# Design review: a minibinder against a Chitinophaga DUF4382 protein

The target is a DUF4382 domain-containing protein from Chitinophaga.

Target sequence: MRQLIALAGILLLISACKHDDNEPIRKFTSFQVDSLIVLAEDPTAVLTPANLTDNDATNDYPVLNILATGNHDETVQFSLISETENIQTGDYSSTIYGNAFQLGFAGLDYNLQANFNYGTLNLHITKVIDTLIEGSFDGELVDTTGTISPKPLVKGFLRVVFKRDTL

Starting binder: SELEEVDEVIALAEKDPEAFADSALILLYQAFERDDEDVWNKFIDYLKDNPEYFKLVVEKVASQMGGKMSKEFHEEFIEDYKKAQ

Modelled complex:
């Protein structure tokens, strides 16, 4: 009862700031890890082009790096390998080496991750319009230090706008 | 489909109310961010007919207060709850 009264008071303050129908397209990622819900506004995304000239096979493909901050200061990172400089819809799951997800927590020394070697990321880019990307994801996150048992990652969605990094 | 996800979340309500509230929050947040009025309205209509579950979702939403993105979502969700009162 007290929480509903306090919530109604907050609503009155927020309602004075009317929703603007001309707002730009929203960029976000959100997901659930076990009982933890992460809501992250306004991710940054950078596509780093392939570099075939430096004898380093680790950068022979374009990489989309996505960084976000969750609503409780979680750190969220995706690294997605693109076959071409023009990112396409399709499978970007951790069964492909280089596709990875990482979740970090403010004030804690461990991370939860999914990559080719540990855990599982199932990620599908479902929409590409120029630099706008949407995708869905789920999987299982693991802590490679062994401090935390594996955690399900479910209900993942992302919408980002990337910029192209230059060589 | 996203509308089938609404039915899956609803099916949790009696069997696991905490999982229901968790799933409802993320479903509504994603519908809000995507401007998916069909998913939003279908789930809000269910909550209006089920005030005990609406209250559970309100409490879950309130637990997320403090992040800037939750402010806009919170405004729209709480506005709908308030109208159902």
């Amino acid at each position: 009862m007290r929480q509903l009264i306090a919530l109604a008071g907050i609503l009155l303050l927020i309602s004075a700031c009317k929703h603007d129908d001309n707002e730009p397209i929203r960029k976000f990622t959100s997901f659930q890890v076990d009982s933890l819900i992460v809501l992250a506004e306004d991710p940054t995304a950078v596509l780093t082009p392939a570099n075939l000239t430096d004898n380093d096979a680790t950068n022979d493909y374009p990489v989309l790096n996505i960084l976000a901050t969750g609503n409780h200061d979680e750190t969220v990172q995706f690294s997605l390998i693109s076959e071409t400089e023009n990112i396409q819809t399709g499978d970007y799951s951790s069964t492909i080496y280089g596709n990875a997800f990482q979740l970090g927590f403010a004030g804690l020394d461990y991370n939860l991750q999914a990559n080719f070697n540990y855990g599982t990321l199932n990620l599908h880019i479902t929409k590409v319009i120029d630099t706008l990307i949407e995708g869905s994801f789920d999987g299982e996150l693991v802590d490679t230090t062994g401090t935390i048992s594996p955690k399900p990652l479910v209900k993942g969605f992302l919408r980002v706008v990337f910029k192209r990094d230059t060589l | 489909s996203e509308l089938e996800e609404v039915d899956e979340v609803i099916a949790l309500a009696e069997k696991d109310p905490e999982a229901f509230a968790d799933s409802a929050l993320i479903l509504l947040y994603q519908a809000f961010e995507r401007d998916d009025e069909d998913v939003w309205n279908k789930f809000i209509d269910y909550l209006k007919d089920n005030p005990e579950y609406f209250k559970l979702v309100v409490e879950k939403v309130a637990s997320q207060m403090g992040g800037k993105m939750s402010k806009e979502f919170h405004e729209e969700f709480i506005e709908d709850y308030k109208k159902a009162q």

All structures and outcomes here are computed predictions, not laboratory measurements.

## Round 1: D22→K

Now, when it comes to D22→K, predicted binding to the target gets worse. On binder helix 2, D22 rests against target I37. The lysine keeps that contact and also reaches target S35 as the pose shifts. The added reach brings no benefit, which suggests that a short or acidic side chain suits this spot better. The starting design remains the current lead.

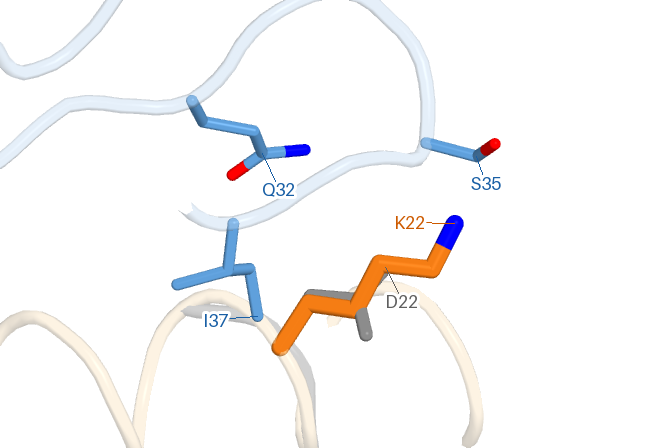
D22→K near target Q32, S35 and I37, with the old binder laid onto the new pose, the old side chain gray, the new one orange and target residues blue. Here and below, any dashes link polar atoms that lie close in one sampled model; some don't hold up in repeat predictions, and the text doesn't count them.

## Round 2: L25→I

Introduce L25→I and what you get is no real shift in predicted binding. L25, on binder helix 2, also leans on target I37. Isoleucine branches closer to the backbone and makes no lasting contact in the shifted pose, so the leucine's contact seems to contribute little. The swap is not kept.

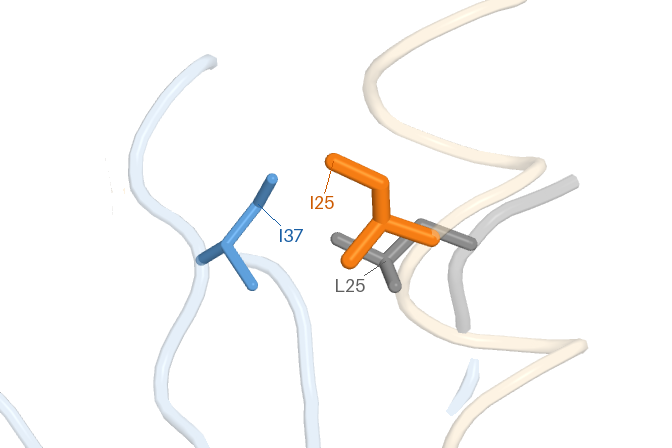
L25→I beside target I37.

## Round 3: R34→E

Binding to the target under R34→E is predicted to be severely impaired. R34, at the end of binder helix 2, lies against target F28 and F157, close to the like charge of target R159. Glutamate could in principle pair with that arginine, yet the variant has no reliable bound pose. Covering the two aromatic rings may matter more than relieving the repulsion, and R34 stays.

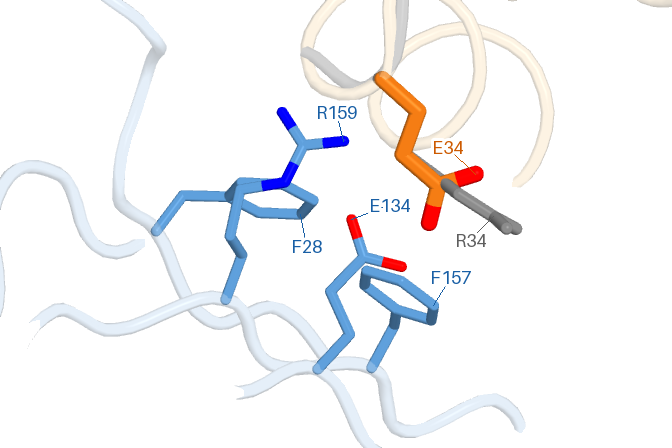
R34→E laid onto the earlier design's pose, with target F28, E134, F157 and R159.

## Round 4: R34→A

The R34→A variant's modelled binding falls far short of the current lead's. Alanine removes the positive charge near target R159 without adding a negative one, but again the binder cannot be placed with confidence. Both replacements lack arginine's long chain and flat, cationic tip, which probably suit the rings of target F28 and F157. R34 is retained.

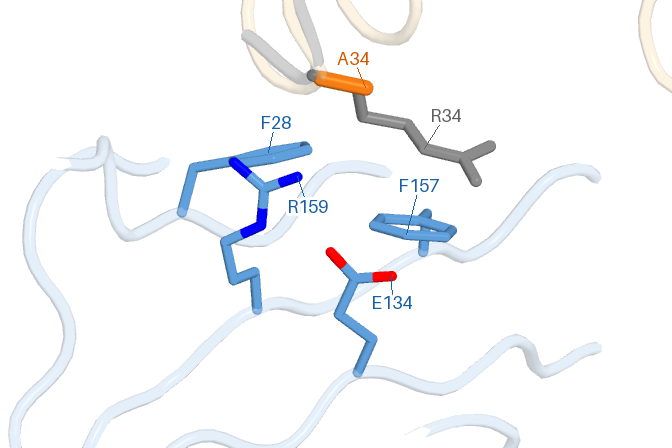
R34→A laid onto the earlier design's pose, with target F28, E134, F157 and R159.

## Round 5: I26→V

When it comes to I26→V, predicted binding gets much worse. I26, on binder helix 2, nestles against target S30, F31, Q32 and K155. Valine is only one carbon smaller, yet no dependable pose emerges. The likely reading is that isoleucine fills this site closely and helps seat the helix on the target's strands. The current lead keeps I26.

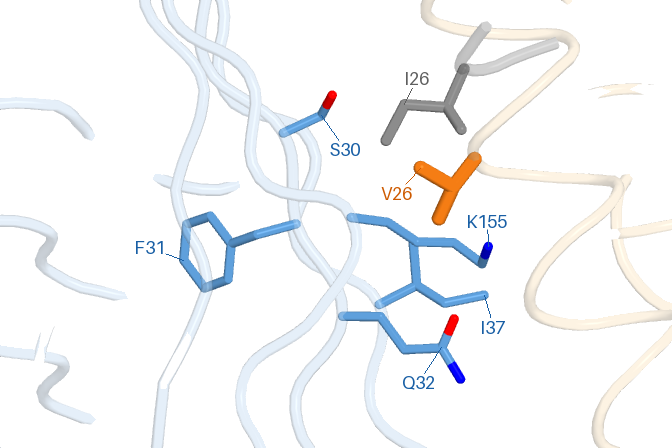
I26→V among target S30, F31, Q32, I37 and K155.

## Round 6: E33→M

Introduce E33→M and what you get is a large improvement in predicted binding. E33, on binder helix 2, touches target R26 and F28 and forms a salt bridge with that arginine, but it also sits near the negative charge of target E41. Methionine packs against all three and preserves the backbone hydrogen bond to target R159.

As the pose shifts, target R26 gains a salt bridge from binder D35 and a backbone hydrogen bond from binder F32, while binder M69 leaves target L39. The gain plausibly comes from replacing charge repulsion with flexible, nonpolar packing while the arginine finds another acidic partner. This variant becomes the current lead.

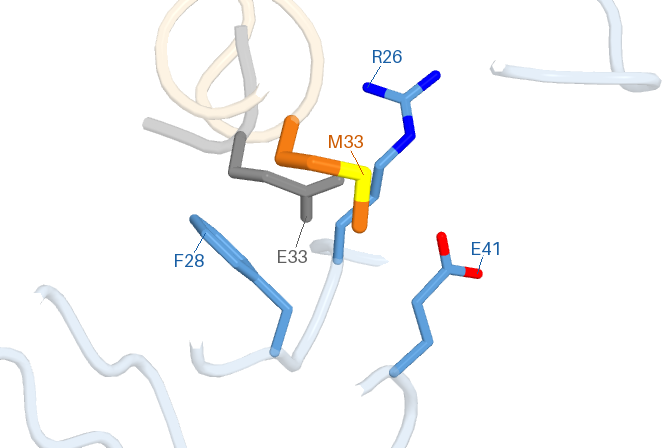
E33→M with target R26, F28 and E41.

## Round 7: F32→Q

Modelled binding to the target under F32→Q is impaired. F32, on binder helix 2, lies against target R26 and hydrogen bonds to it through the backbone. Glutamine only grazes the arginine, the pose moves, and the salt bridge from binder D35 disappears. The aromatic ring may hold target R26 where its other partners can reach it. F32 stays.

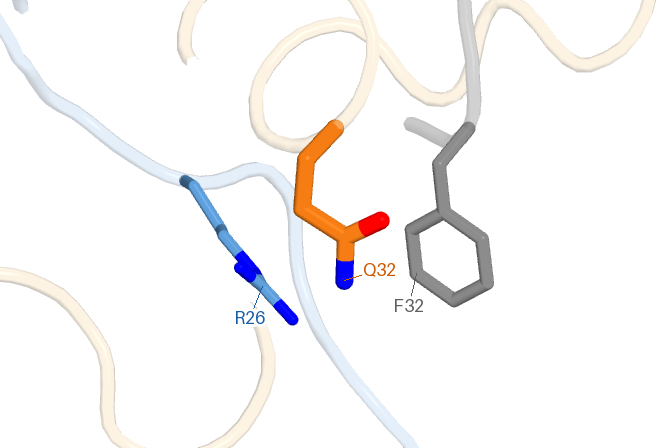
F32→Q beside target R26, with the old binder laid onto the new pose.

## Round 8: S63→E

The S63→E variant's predicted binding parallels that of the current lead. S63, on binder helix 4, has no stable contact with the target, and in the shifted pose glutamate merely brushes target H72. So light a touch on a loop apparently adds little, and the swap is set aside.

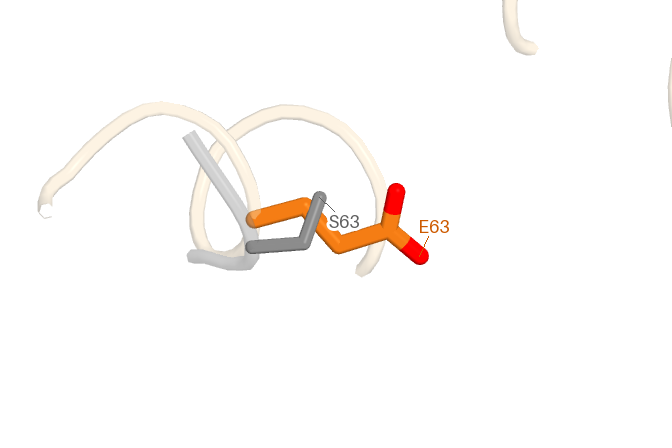
S63→E, with no target residue close enough to be drawn.

## Round 9: K48→I

Now, when it comes to K48→I, computed binding stays about where it was. K48, on binder helix 3, has no regular partner, whereas isoleucine meets I5 in the target's hydrophobic N-terminal stretch. The pose shifts, returning binder M69 to target L39 and costing binder F32 its backbone hydrogen bond to target R26. These changes may offset one another or simply be minor. The current lead stands.

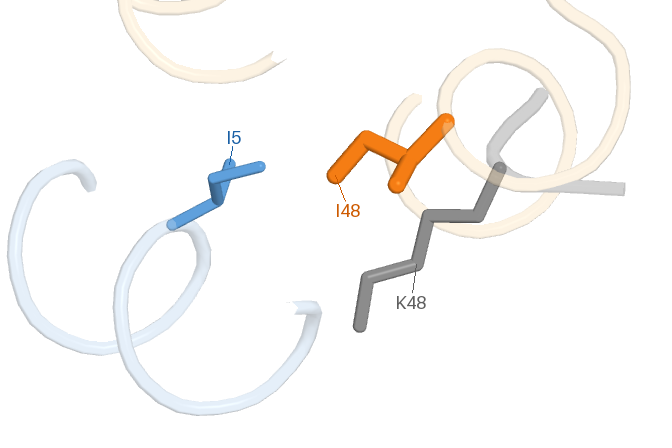
K48→I near target I5, with the old binder laid onto the new pose.

## Round 10: K48→L

Introduce K48→L and the result is no appreciable shift in predicted binding. The pose moves, but leucine, like the lysine it replaces, finds no persistent contact. With neither hydrophobic replacement helping, this helix 3 position appears to have little influence on the interface. The binder keeps K48.

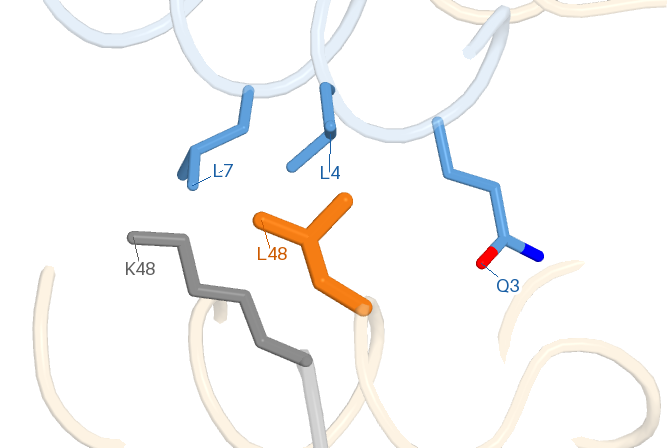
K48→L with target Q3, L4 and L7.

## Round 11: M65→Y

Binding to the target under M65→Y is predicted to be preserved. Neither side chain engages the target consistently from this binder loop. Elsewhere in the shifted pose, binder S23 meets target K155, binder K68 forms a salt bridge with target D73, and binder M69 touches target L39. The extra contacts do not amount to a better design, and the swap is not carried forward.

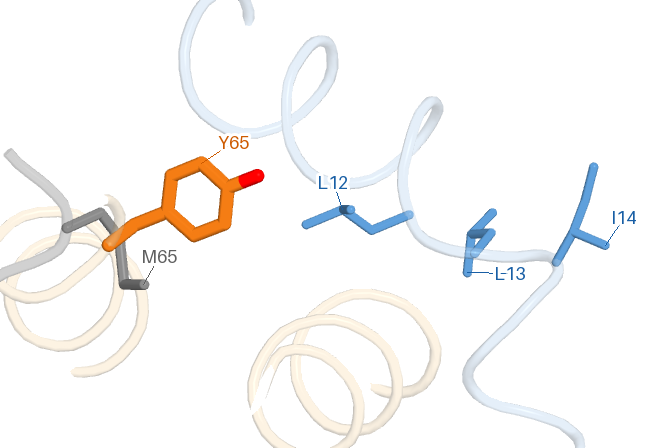
M65→Y with target L12, L13 and I14.

## Round 12: M33→L

The M33→L variant underperforms the current lead in predicted binding. Leucine still touches target R26 and F28 and keeps the backbone hydrogen bond to target R159, but no longer reaches target E41. The pose shifts, and although binder S23 picks up target K155, binder F32 and D35 both lose their hold on target R26.

Being nonpolar is therefore not the whole requirement. Methionine's unbranched chain probably allows a fit that keeps its neighbours engaged, and it stays.

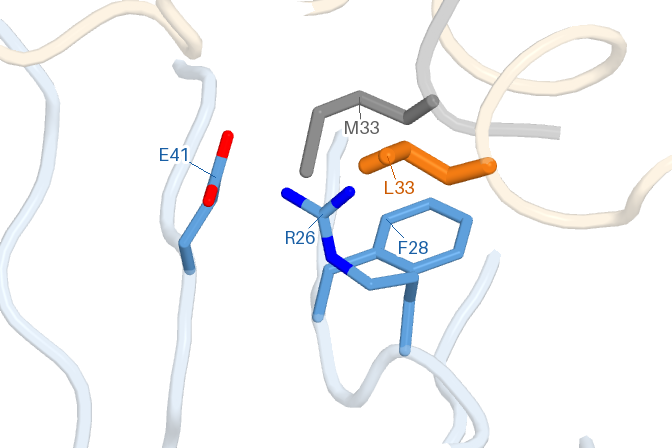
M33→L with target R26, F28 and E41.

## Round 13: W40→I

When it comes to W40→I, modelled binding gets worse. Neither residue makes sustained target contact from binder helix 3. In the altered pose, binder Q64 touches target I37 and hydrogen bonds to its backbone, and binder S70 bonds to the backbone of target H72. These gains do not explain the decline; perhaps the bulky tryptophan supports the binder's own fold. W40 is retained.

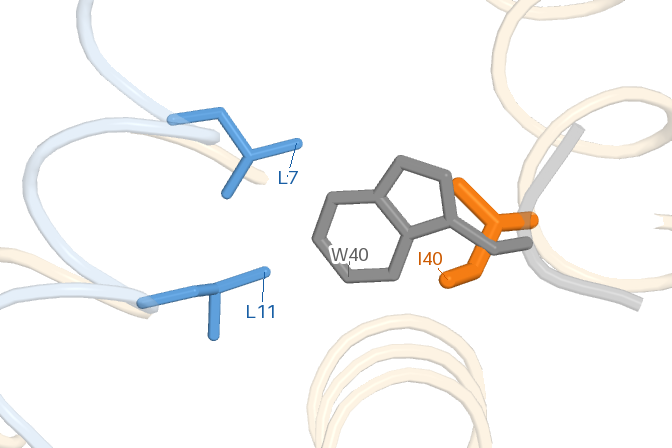
W40→I with target L7 and L11.

## Round 14: M69→E

Introduce M69→E and what you get is an improvement in predicted binding. In the current lead, M69 on binder helix 5 has no settled target contact. Glutamate lies against target R26 and E41, forming a salt bridge with the first and a backbone hydrogen bond with the second.

The pose shifts so that binder K68 and S70 also hydrogen bond to target E41, and binder S23 meets target K155. In exchange, target E41 loses its hydrogen bond from binder Y29 and its packing with binder M33. The new charge pair seems to recruit helix 5 as a second binding element beside helix 2. This variant, which also carries E33→M, becomes the current lead.

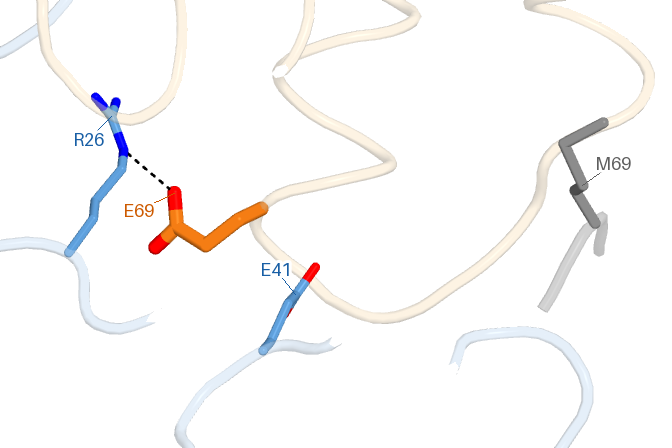
M69→E with target R26 and E41, the old binder laid onto the new pose.

## Round 15: E76→M

Predicted binding to the target under E76→M is preserved. Farther along binder helix 5, neither glutamate nor methionine holds a target contact. A backbone hydrogen bond appears between binder M65 and target N71, with no evident benefit. The current lead is unchanged.

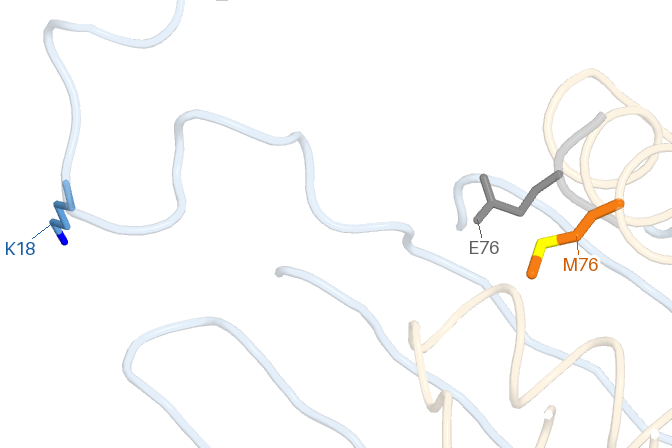
E76→M with target K18.

## Round 16: E52→K

The E52→K variant's computed binding underperforms the current lead's. This position on binder helix 4 has no consistent target contact before or after, so the contacts offer no explanation. Reversing the charge might disturb the binder's own helices or its longer-range electrostatics. The swap is dropped.

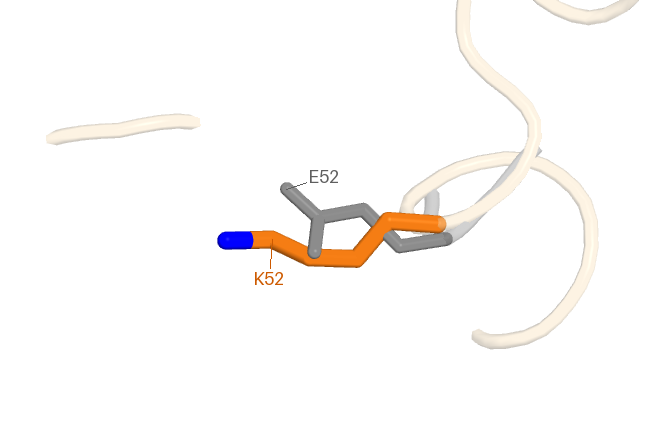
E52→K, with the old binder laid onto the new pose and no target residue near enough to be drawn.

## Round 17: D22→L

Now, when it comes to D22→L, predicted binding gets worse. Like the earlier lysine, leucine keeps the contact from binder helix 2 to target I37 and adds target S35. This time binder I26 also loses touch with target Q32. Since a positive and a nonpolar replacement both fall short, aspartate's small size, its negative charge or both probably matter. D22 stays.

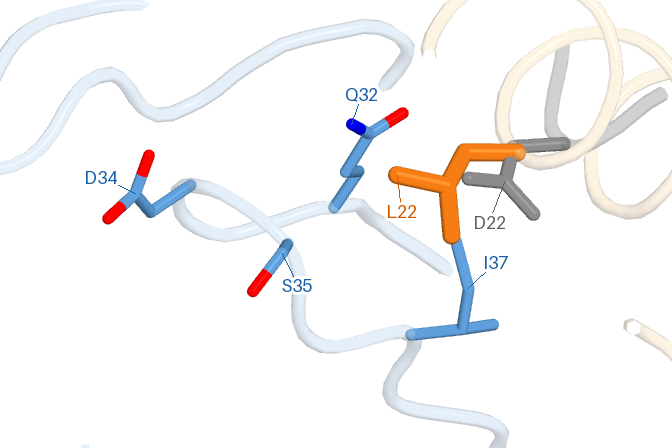
D22→L with target Q32, D34, S35 and I37.

## The resulting design and what the target wants

The best design overall comes from round 14. It carries E33→M/M69→E, has a confidently modelled interface, and is predicted to bind far better than the start.

Final binder: SELEEVDEVIALAEKDPEAFADSALILLYQAFMRDDEDVWNKFIDYLKDNPEYFKLVVEKVASQMGGKESKEFHEEFIEDYKKAQ

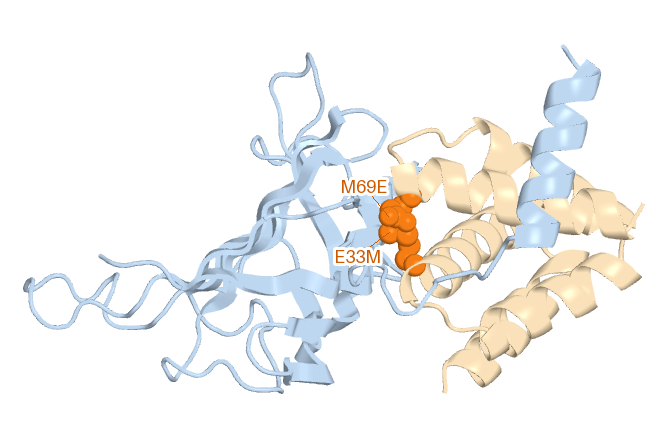
The whole final complex, with the target pale blue, the binder pale orange and the side chains of E33→M/M69→E as orange spheres.

The predictions favor a binder that lays helix 2 across the target's strands. Its most sensitive tested positions are I26, against target S30, F31, Q32 and K155, and R34, against target F28 and F157. The first appears to need isoleucine's full bulk, and the second arginine, despite the nearby positive charge. Binder position 22 prefers aspartate beside target I37, while position 25 accepts leucine or isoleucine. Binder Y29 covers target F28, S30 and L39, and binder Q30 hydrogen bonds to target S30 and the backbone of target K155, though neither is tested by a swap.

Both predicted gains arise around target R26 and E41. Binder position 33 does best with flexible, uncharged methionine, and position 69 does better with an acid that can reach target R26. That arginine is then held by the binder's aromatic F32 and acidic D35 and E69, while binder residues 68 to 70 hydrogen bond to target E41.

On the binder, the predictions argue against trimming I26, replacing R34 with a small or acidic residue, putting glutamate or leucine at 33, giving up the ring at 32, or placing lysine or leucine at 22. They also favor keeping W40 and E52, although neither has a steady target partner. The swaps tried at binder positions 48, 63, 65 and 76 bring no predicted gain, even where they add contacts.